# Fitting a nanobody to a *Methylotenera* response regulator

The target, a two-component system response regulator from *Methylotenera*, poses a mixed chemical problem. Its binding site combines hydrophobic side chains, charges of both signs and exposed strand backbone, so a nanobody must cover the greasy patches while supplying partners for the polar groups.

Target sequence: MACKLLIVDDNPEVCNLLKLTLAGDAYELKEVSNGVDALNAIKAWRPNIVLLDIMMPGEMNGFQVCKAVKNDPYLKHTYIALLTGKGQVKDIHQGADVGADTYLIKPFSPMVLKTLLARLTQDINFKLF

Starting nanobody: EVQLVESGGGLVQPGGSLRLSCAASGFSVYNNLMAWFRQAPGKEREGVSGIRSVYGRTYYADSVKGRFTISSDNAKNTVYLQMNSLRPEDTAVYYCARIGIVYSPENLGRLDPYWGKGTLVTVSS

Predicted structure:
Amino acid sequence: MACKLLIVDDNPEVCNLLKLTLAGDAYELKEVSNGVDALNAIKAWRPNIVLLDIMMPGEMNGFQVCKAVKNDPYLKHTYIALLTGKGQVKDIHQGADVGADTYLIKPFSPMVLKTLLARLTQDINFKLF
Amino acid sequence: EVQLVESGGGLVQPGGSLRLSCAASGFSVYNNLMAWFRQAPGKEREGVSGIRSVYGRTYYADSVKGRFTISSDNAKNTVYLQMNSLRPEDTAVYYCARIGIVYSPENLGRLDPYWGKGTLVTVSS
């Protein structure tokens, strides 16, 4: 069974890296390059996981997309990993305010991405002890 | 404005029970990893229990399994910690936290907590 993964980033180099990293994995991939297209794709395609860049030009940034998804009773189970720039602690706090599930700091390697994705389906994100 | 307000701490005899509450505002408890930590005098702050309500997942430190239960009430945007069979070693300030989990090359799962102010639990004869 293929997990549906939506890539949302306006930088084609990031999108290409993500596609190459996940090639041959058990993911069905789609990509969009702006927030409005992201929200439309989430509504129509119902991905399981969204890799969502925060800083996108246009009408909606990543926080606004995340907020819209997490406030919608039909979409709020969508797993959202926000892609954020190095050292922006305020972005992590703002993402948590709008309900993002995890954060991936750019630049990232295939190992970091695959580790995140492997942990999403397990009792991930929770080794508090 | 993001706020976490803990309540329910107090003095209790060994073997007794307390229920801690954590009322949140400015974000959704349902959509976030929420946790209880505690800090005893002279010790490091340690994780006690956690909950991801949206996924129906709960987590417990080994020292409290079977005695403590974490839960949430989404309508009240509140997280609870039911503490039963309390022992003197459970004496600590208990903190509610919203936990961000961050992946980077340097740390594959770094915690970024937003802390409440804490509530004191004393277990003493």

All structures and outcomes here are a model's predictions, not laboratory measurements. Numbering runs sequentially along each chain, without an antibody scheme. Each mutant is made from and compared with the reference, the best design so far.

## L108F

There is reason to expect that L108F, in CDR3, weakens binding. Leucine lies against target V112 and T115. Phenylalanine keeps the backbone hydrogen bond to target R119 but trades T115 for M111, suggesting that the ring fits this helical surface less well.

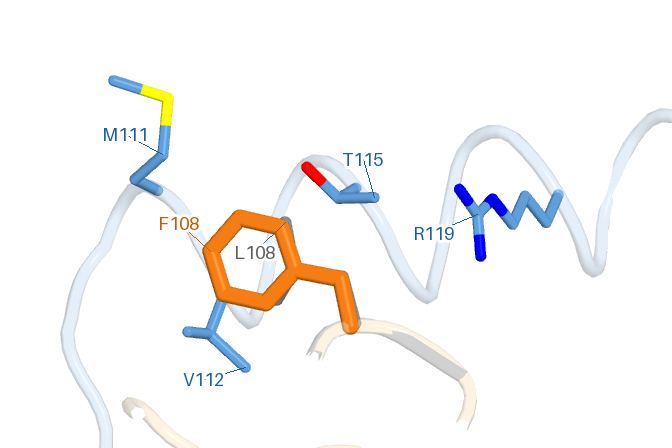
L108F beside target M111, V112, T115 and R119, with the old side chain gray, the new one orange and target residues blue. Here and below, any dashes link polar atoms that lie close in one sampled model; only those that persist from model to model count as bonds in the text.

## Y55F and Y103W

This pair is predicted to weaken affinity greatly, and the mutant cannot be placed reliably. In CDR2, Y55F removes the hydroxyl that can hydrogen-bond to target D101. In CDR3, Y103W enlarges a ring nestled against target T102, L116 and R119. Either could be responsible.

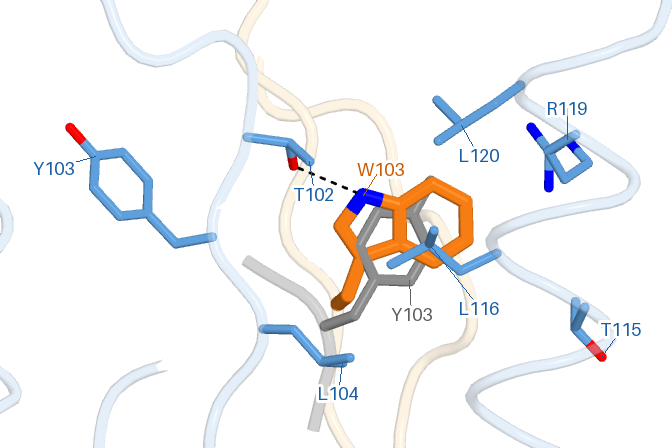
Y103W among target T102, Y103, L116 and R119.

## G50E and R110G

This mutant should bind far less avidly than the reference. In CDR2, E50 presses against target F129, which glycine only grazed, while R110G removes marginal CDR3 contacts. Binder R57 also loses its salt bridge to target D123. A carboxylate beside a hydrophobic ring may be costly, though the replacements are not tested separately.

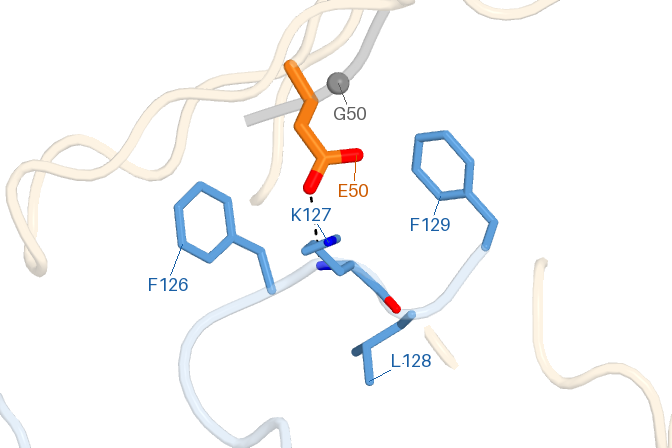
G50E near target F126, K127, L128 and F129.

## I101F

I101F is expected to make binding much weaker, with no dependable pose. Binder I101, in CDR3, pairs backbone to backbone with target Y103. Phenylalanine offers the same backbone groups, so its bulk may be disturbing the alignment they need.

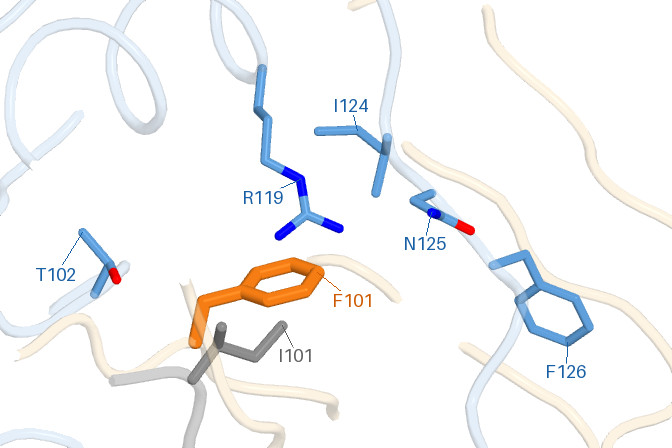
I101F near target T102, R119, I124 and F126.

## S104F

The predicted effect of S104F is a large loss of affinity. Both side chains touch target I105, and neighboring binder P105 now does too. These contacts do not explain the loss, although a large ring might strain this stretch of CDR3.

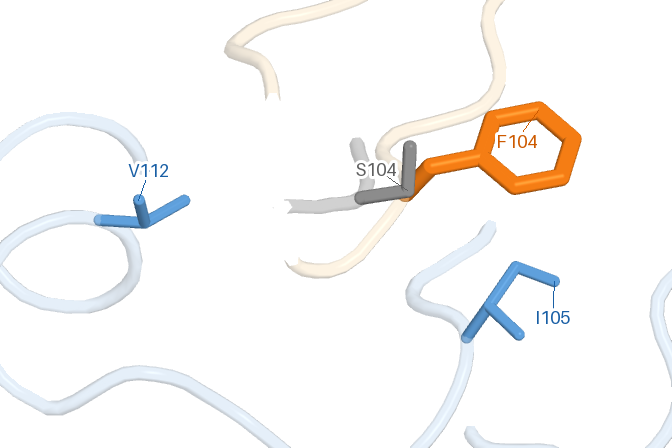
S104F beside target I105 and V112.

## P105Y

The P105Y mutant should bind more avidly, and it becomes the reference. Tyrosine, like proline, only brushes target P107 and V112, so direct contacts offer no explanation. Releasing proline's backbone constraint may help CDR3 settle.

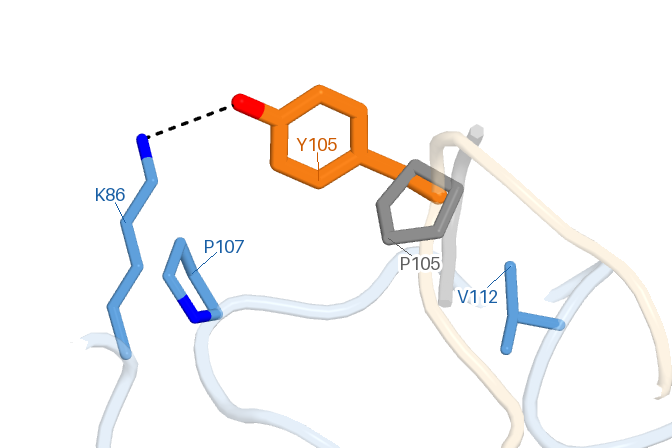
P105Y near target K86, P107 and V112.

## Y55F and Y103G

Expect much weaker binding from this pair, for which no trustworthy pose emerges. In the reference, binder Y55 hydrogen-bonds to target K70 and D101, which a phenylalanine side chain cannot do. Glycine at binder 103 removes the ring covering target T115, L116 and R119. Both losses could matter.

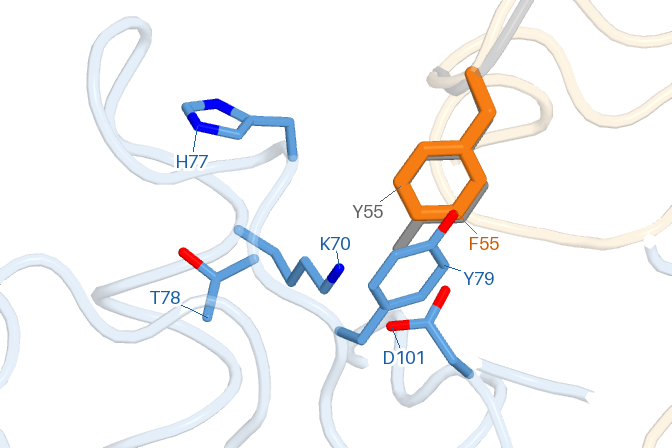
Y55F laid onto the earlier design's pose, near target K70, H77, Y79 and D101.

## Y55T and R110K

Modelled affinity falls sharply with this pair, and the binder's placement becomes uncertain. Threonine retains a hydroxyl but lacks tyrosine's reach and the ring that meets target H77 and Y79. Binder R110 has no persistent target contact, making Y55T the likelier cause, though this is unproven.

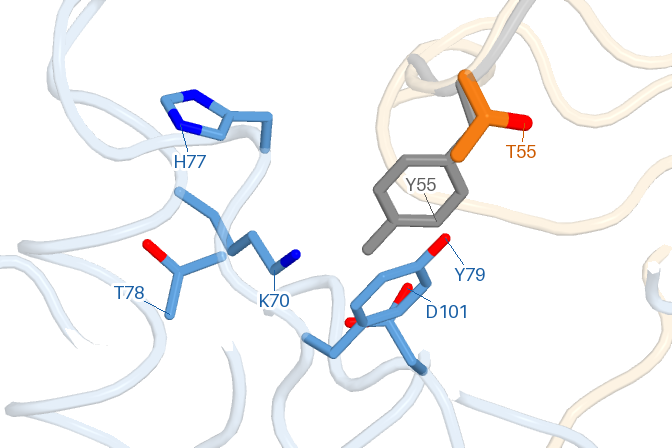
Y55T laid onto the earlier design's pose, near target K70, H77, Y79 and D101.

## R98I

The R98I mutant should bind far less avidly, and the model finds no convincing pose. This CDR3 arginine rests against target A96 and forms a salt bridge with D97. Isoleucine is shorter and uncharged, so the lost charge pairing is a plausible cause.

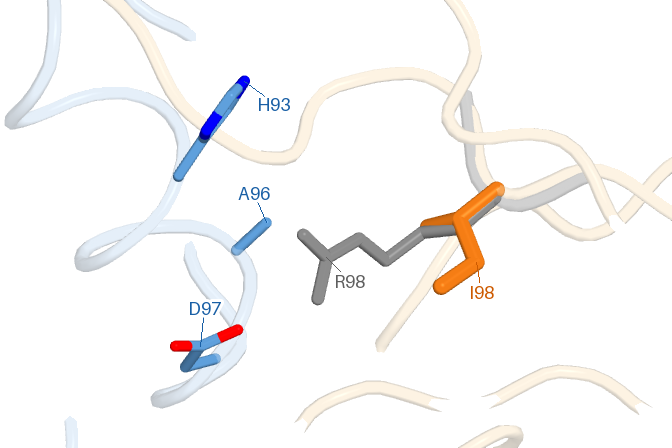
R98I laid onto the earlier design's pose, near target H93, A96 and D97.

## G50R

There is reason to expect weaker binding from G50R. Where glycine makes no lasting contact, arginine reaches target F129 and hydrogen-bonds to the backbone of F126. Mutants with either charge here have now fared poorly despite added contacts, suggesting that the position suits a small residue.

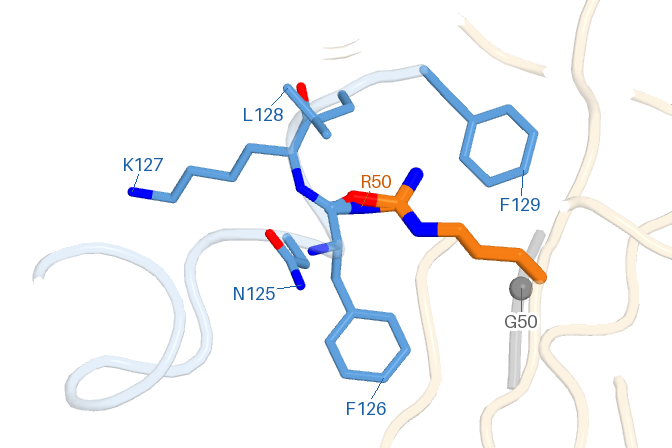
G50R near target F126, K127, L128 and F129.

## N31L and R52K

Together, these replacements improve predicted affinity and give a new reference. In CDR1, L31 keeps asparagine's contact with target K70 and adds G99, perhaps because leucine suits the hydrocarbon stem of lysine. In CDR2, K52 preserves the salt bridge to target D101. Binder Y55 gains a hydrogen bond to the target's H77 backbone, while binder D112 loses one to H93. Neither replacement can be credited alone.

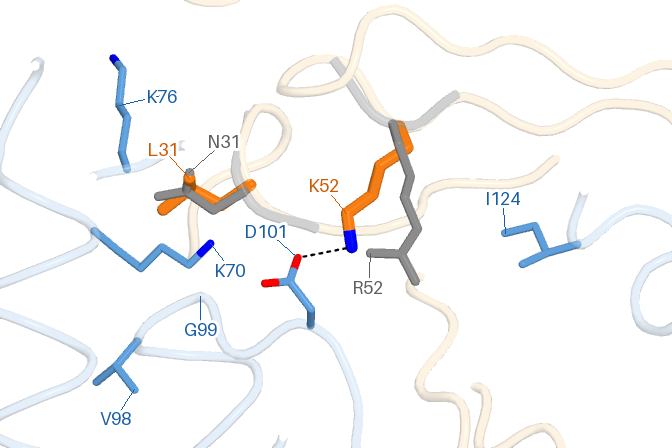
N31L and R52K near target K70, K76, G99 and D101.

## S28T and V54I

This mutant should bind less avidly than the reference. CDR1 position 28 has no consistent target contact either way. In CDR2, the longer I54 keeps a backbone hydrogen bond to target H77 but shifts its packing from H77 to K76. Binder L31 loses target K70, and binder Y55 swaps its H77 hydrogen bond for one to K70. This rearrangement may explain the decline.

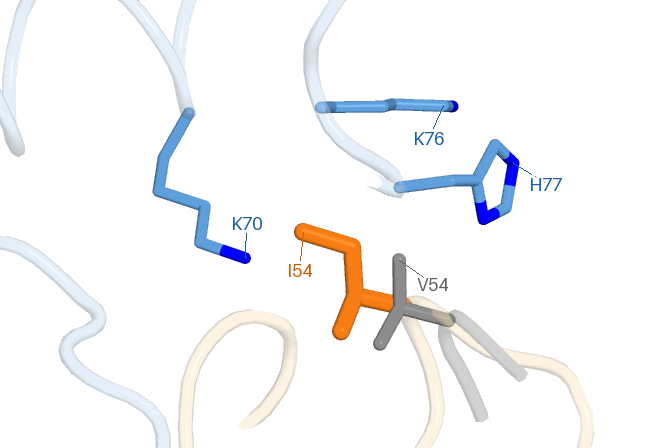
V54I beside target K70, K76 and H77.

## G100A and Y105D

This CDR3 pair is expected to strengthen binding and is carried forward as the reference. Alanine's methyl group meets target Y103, which glycine scarcely reached. D105 retains the contacts that tyrosine by now makes with target F108 and S109, and adds hydrogen bonds to the S109 backbone and side chain. Binder E106 also gains a salt bridge to target K86. Aspartate is well suited to accepting such bonds at the start of a helix, but either replacement could drive the gain.

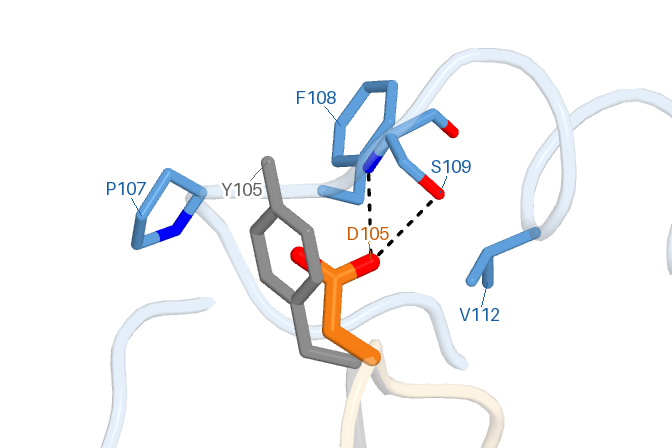
Y105D beside target P107, F108, S109 and V112.

## S104D

S104D leaves predicted affinity about as it is, so serine stays. Aspartate still touches target I105. Binder E106 loses its salt bridge to target K86, while binder L111 gains contact with target L128. Set beside S104F, this suggests that size matters more than charge here.

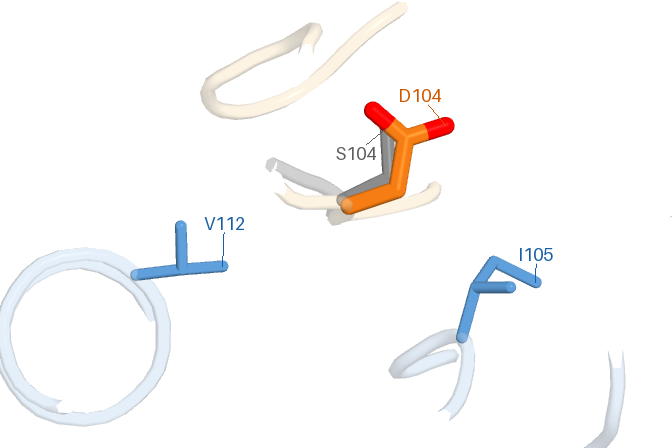
S104D beside target I105 and V112.

## L111I

The L111I mutant should bind about as well as the reference, which is retained. This CDR3 side chain moves from target F129 to K127 and L128. The target's tail appears to accept either aliphatic shape.

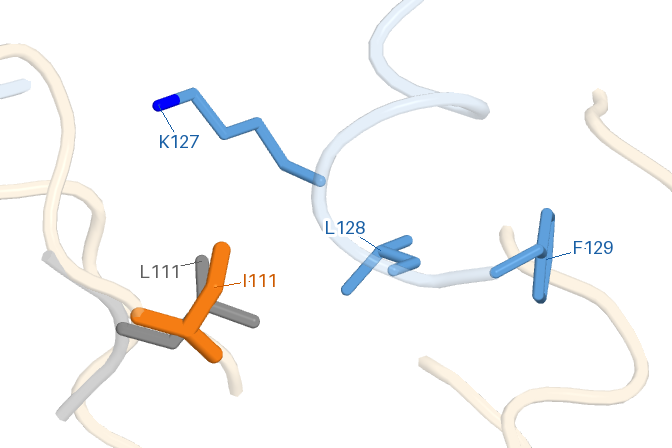
L111I near target K127, L128 and F129.

## L108P

L108P is expected to make binding neither stronger nor weaker, and leucine is kept. Proline only skims target V112 and loses the backbone hydrogen bond to R119. New contacts, including binder D105 with target V112, may compensate. Position 108 seems to tolerate a compact residue better than an aromatic one.

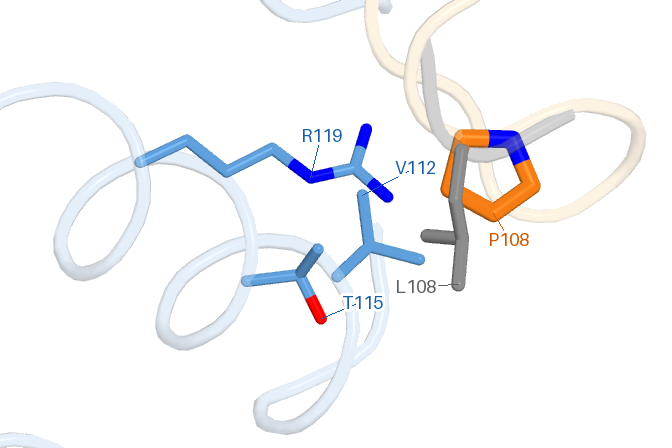
L108P near target V112, T115 and R119.

## The resulting design

The best design carries N31L, R52K, G100A and P105D, the last reached through tyrosine. It is predicted to bind much more strongly than the starting nanobody, with a confidently modelled interface.

Final nanobody: EVQLVESGGGLVQPGGSLRLSCAASGFSVYLNLMAWFRQAPGKEREGVSGIKSVYGRTYYADSVKGRFTISSDNAKNTVYLQMNSLRPEDTAVYYCARIAIVYSDENLGRLDPYWGKGTLVTVSS

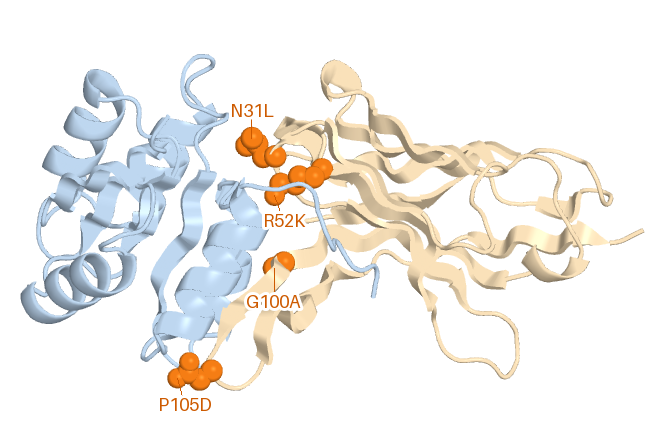
The final complex, with the target pale blue, the binder pale orange and side chains that differ from the start as orange spheres.

## What this target wants

The predictions favor a CDR3 whose I101 and Y103 pair with the target's strand backbone, with binder V102 covering target I92, Y103 and I105, and the binder's Y103 ring against target L116 and R119. They also favor positive partners for the target's acids: R98 for D97, and lysine or arginine at 52 for D101. Tyrosine at binder 55 supplies both a ring for target Y79 and a hydroxyl for D101, although it and binder Y103 were only ever replaced alongside other residues.

Around this core, the favored binder combines L31 with K52, and a small A100 with a hydrogen-bond-accepting D105 facing target S109. Positions 108 and 111 allow some aliphatic variation. The predictions argue against phenylalanine at binder 101, 104 or 108, long charged side chains at 50, and giving up the arginine at 98.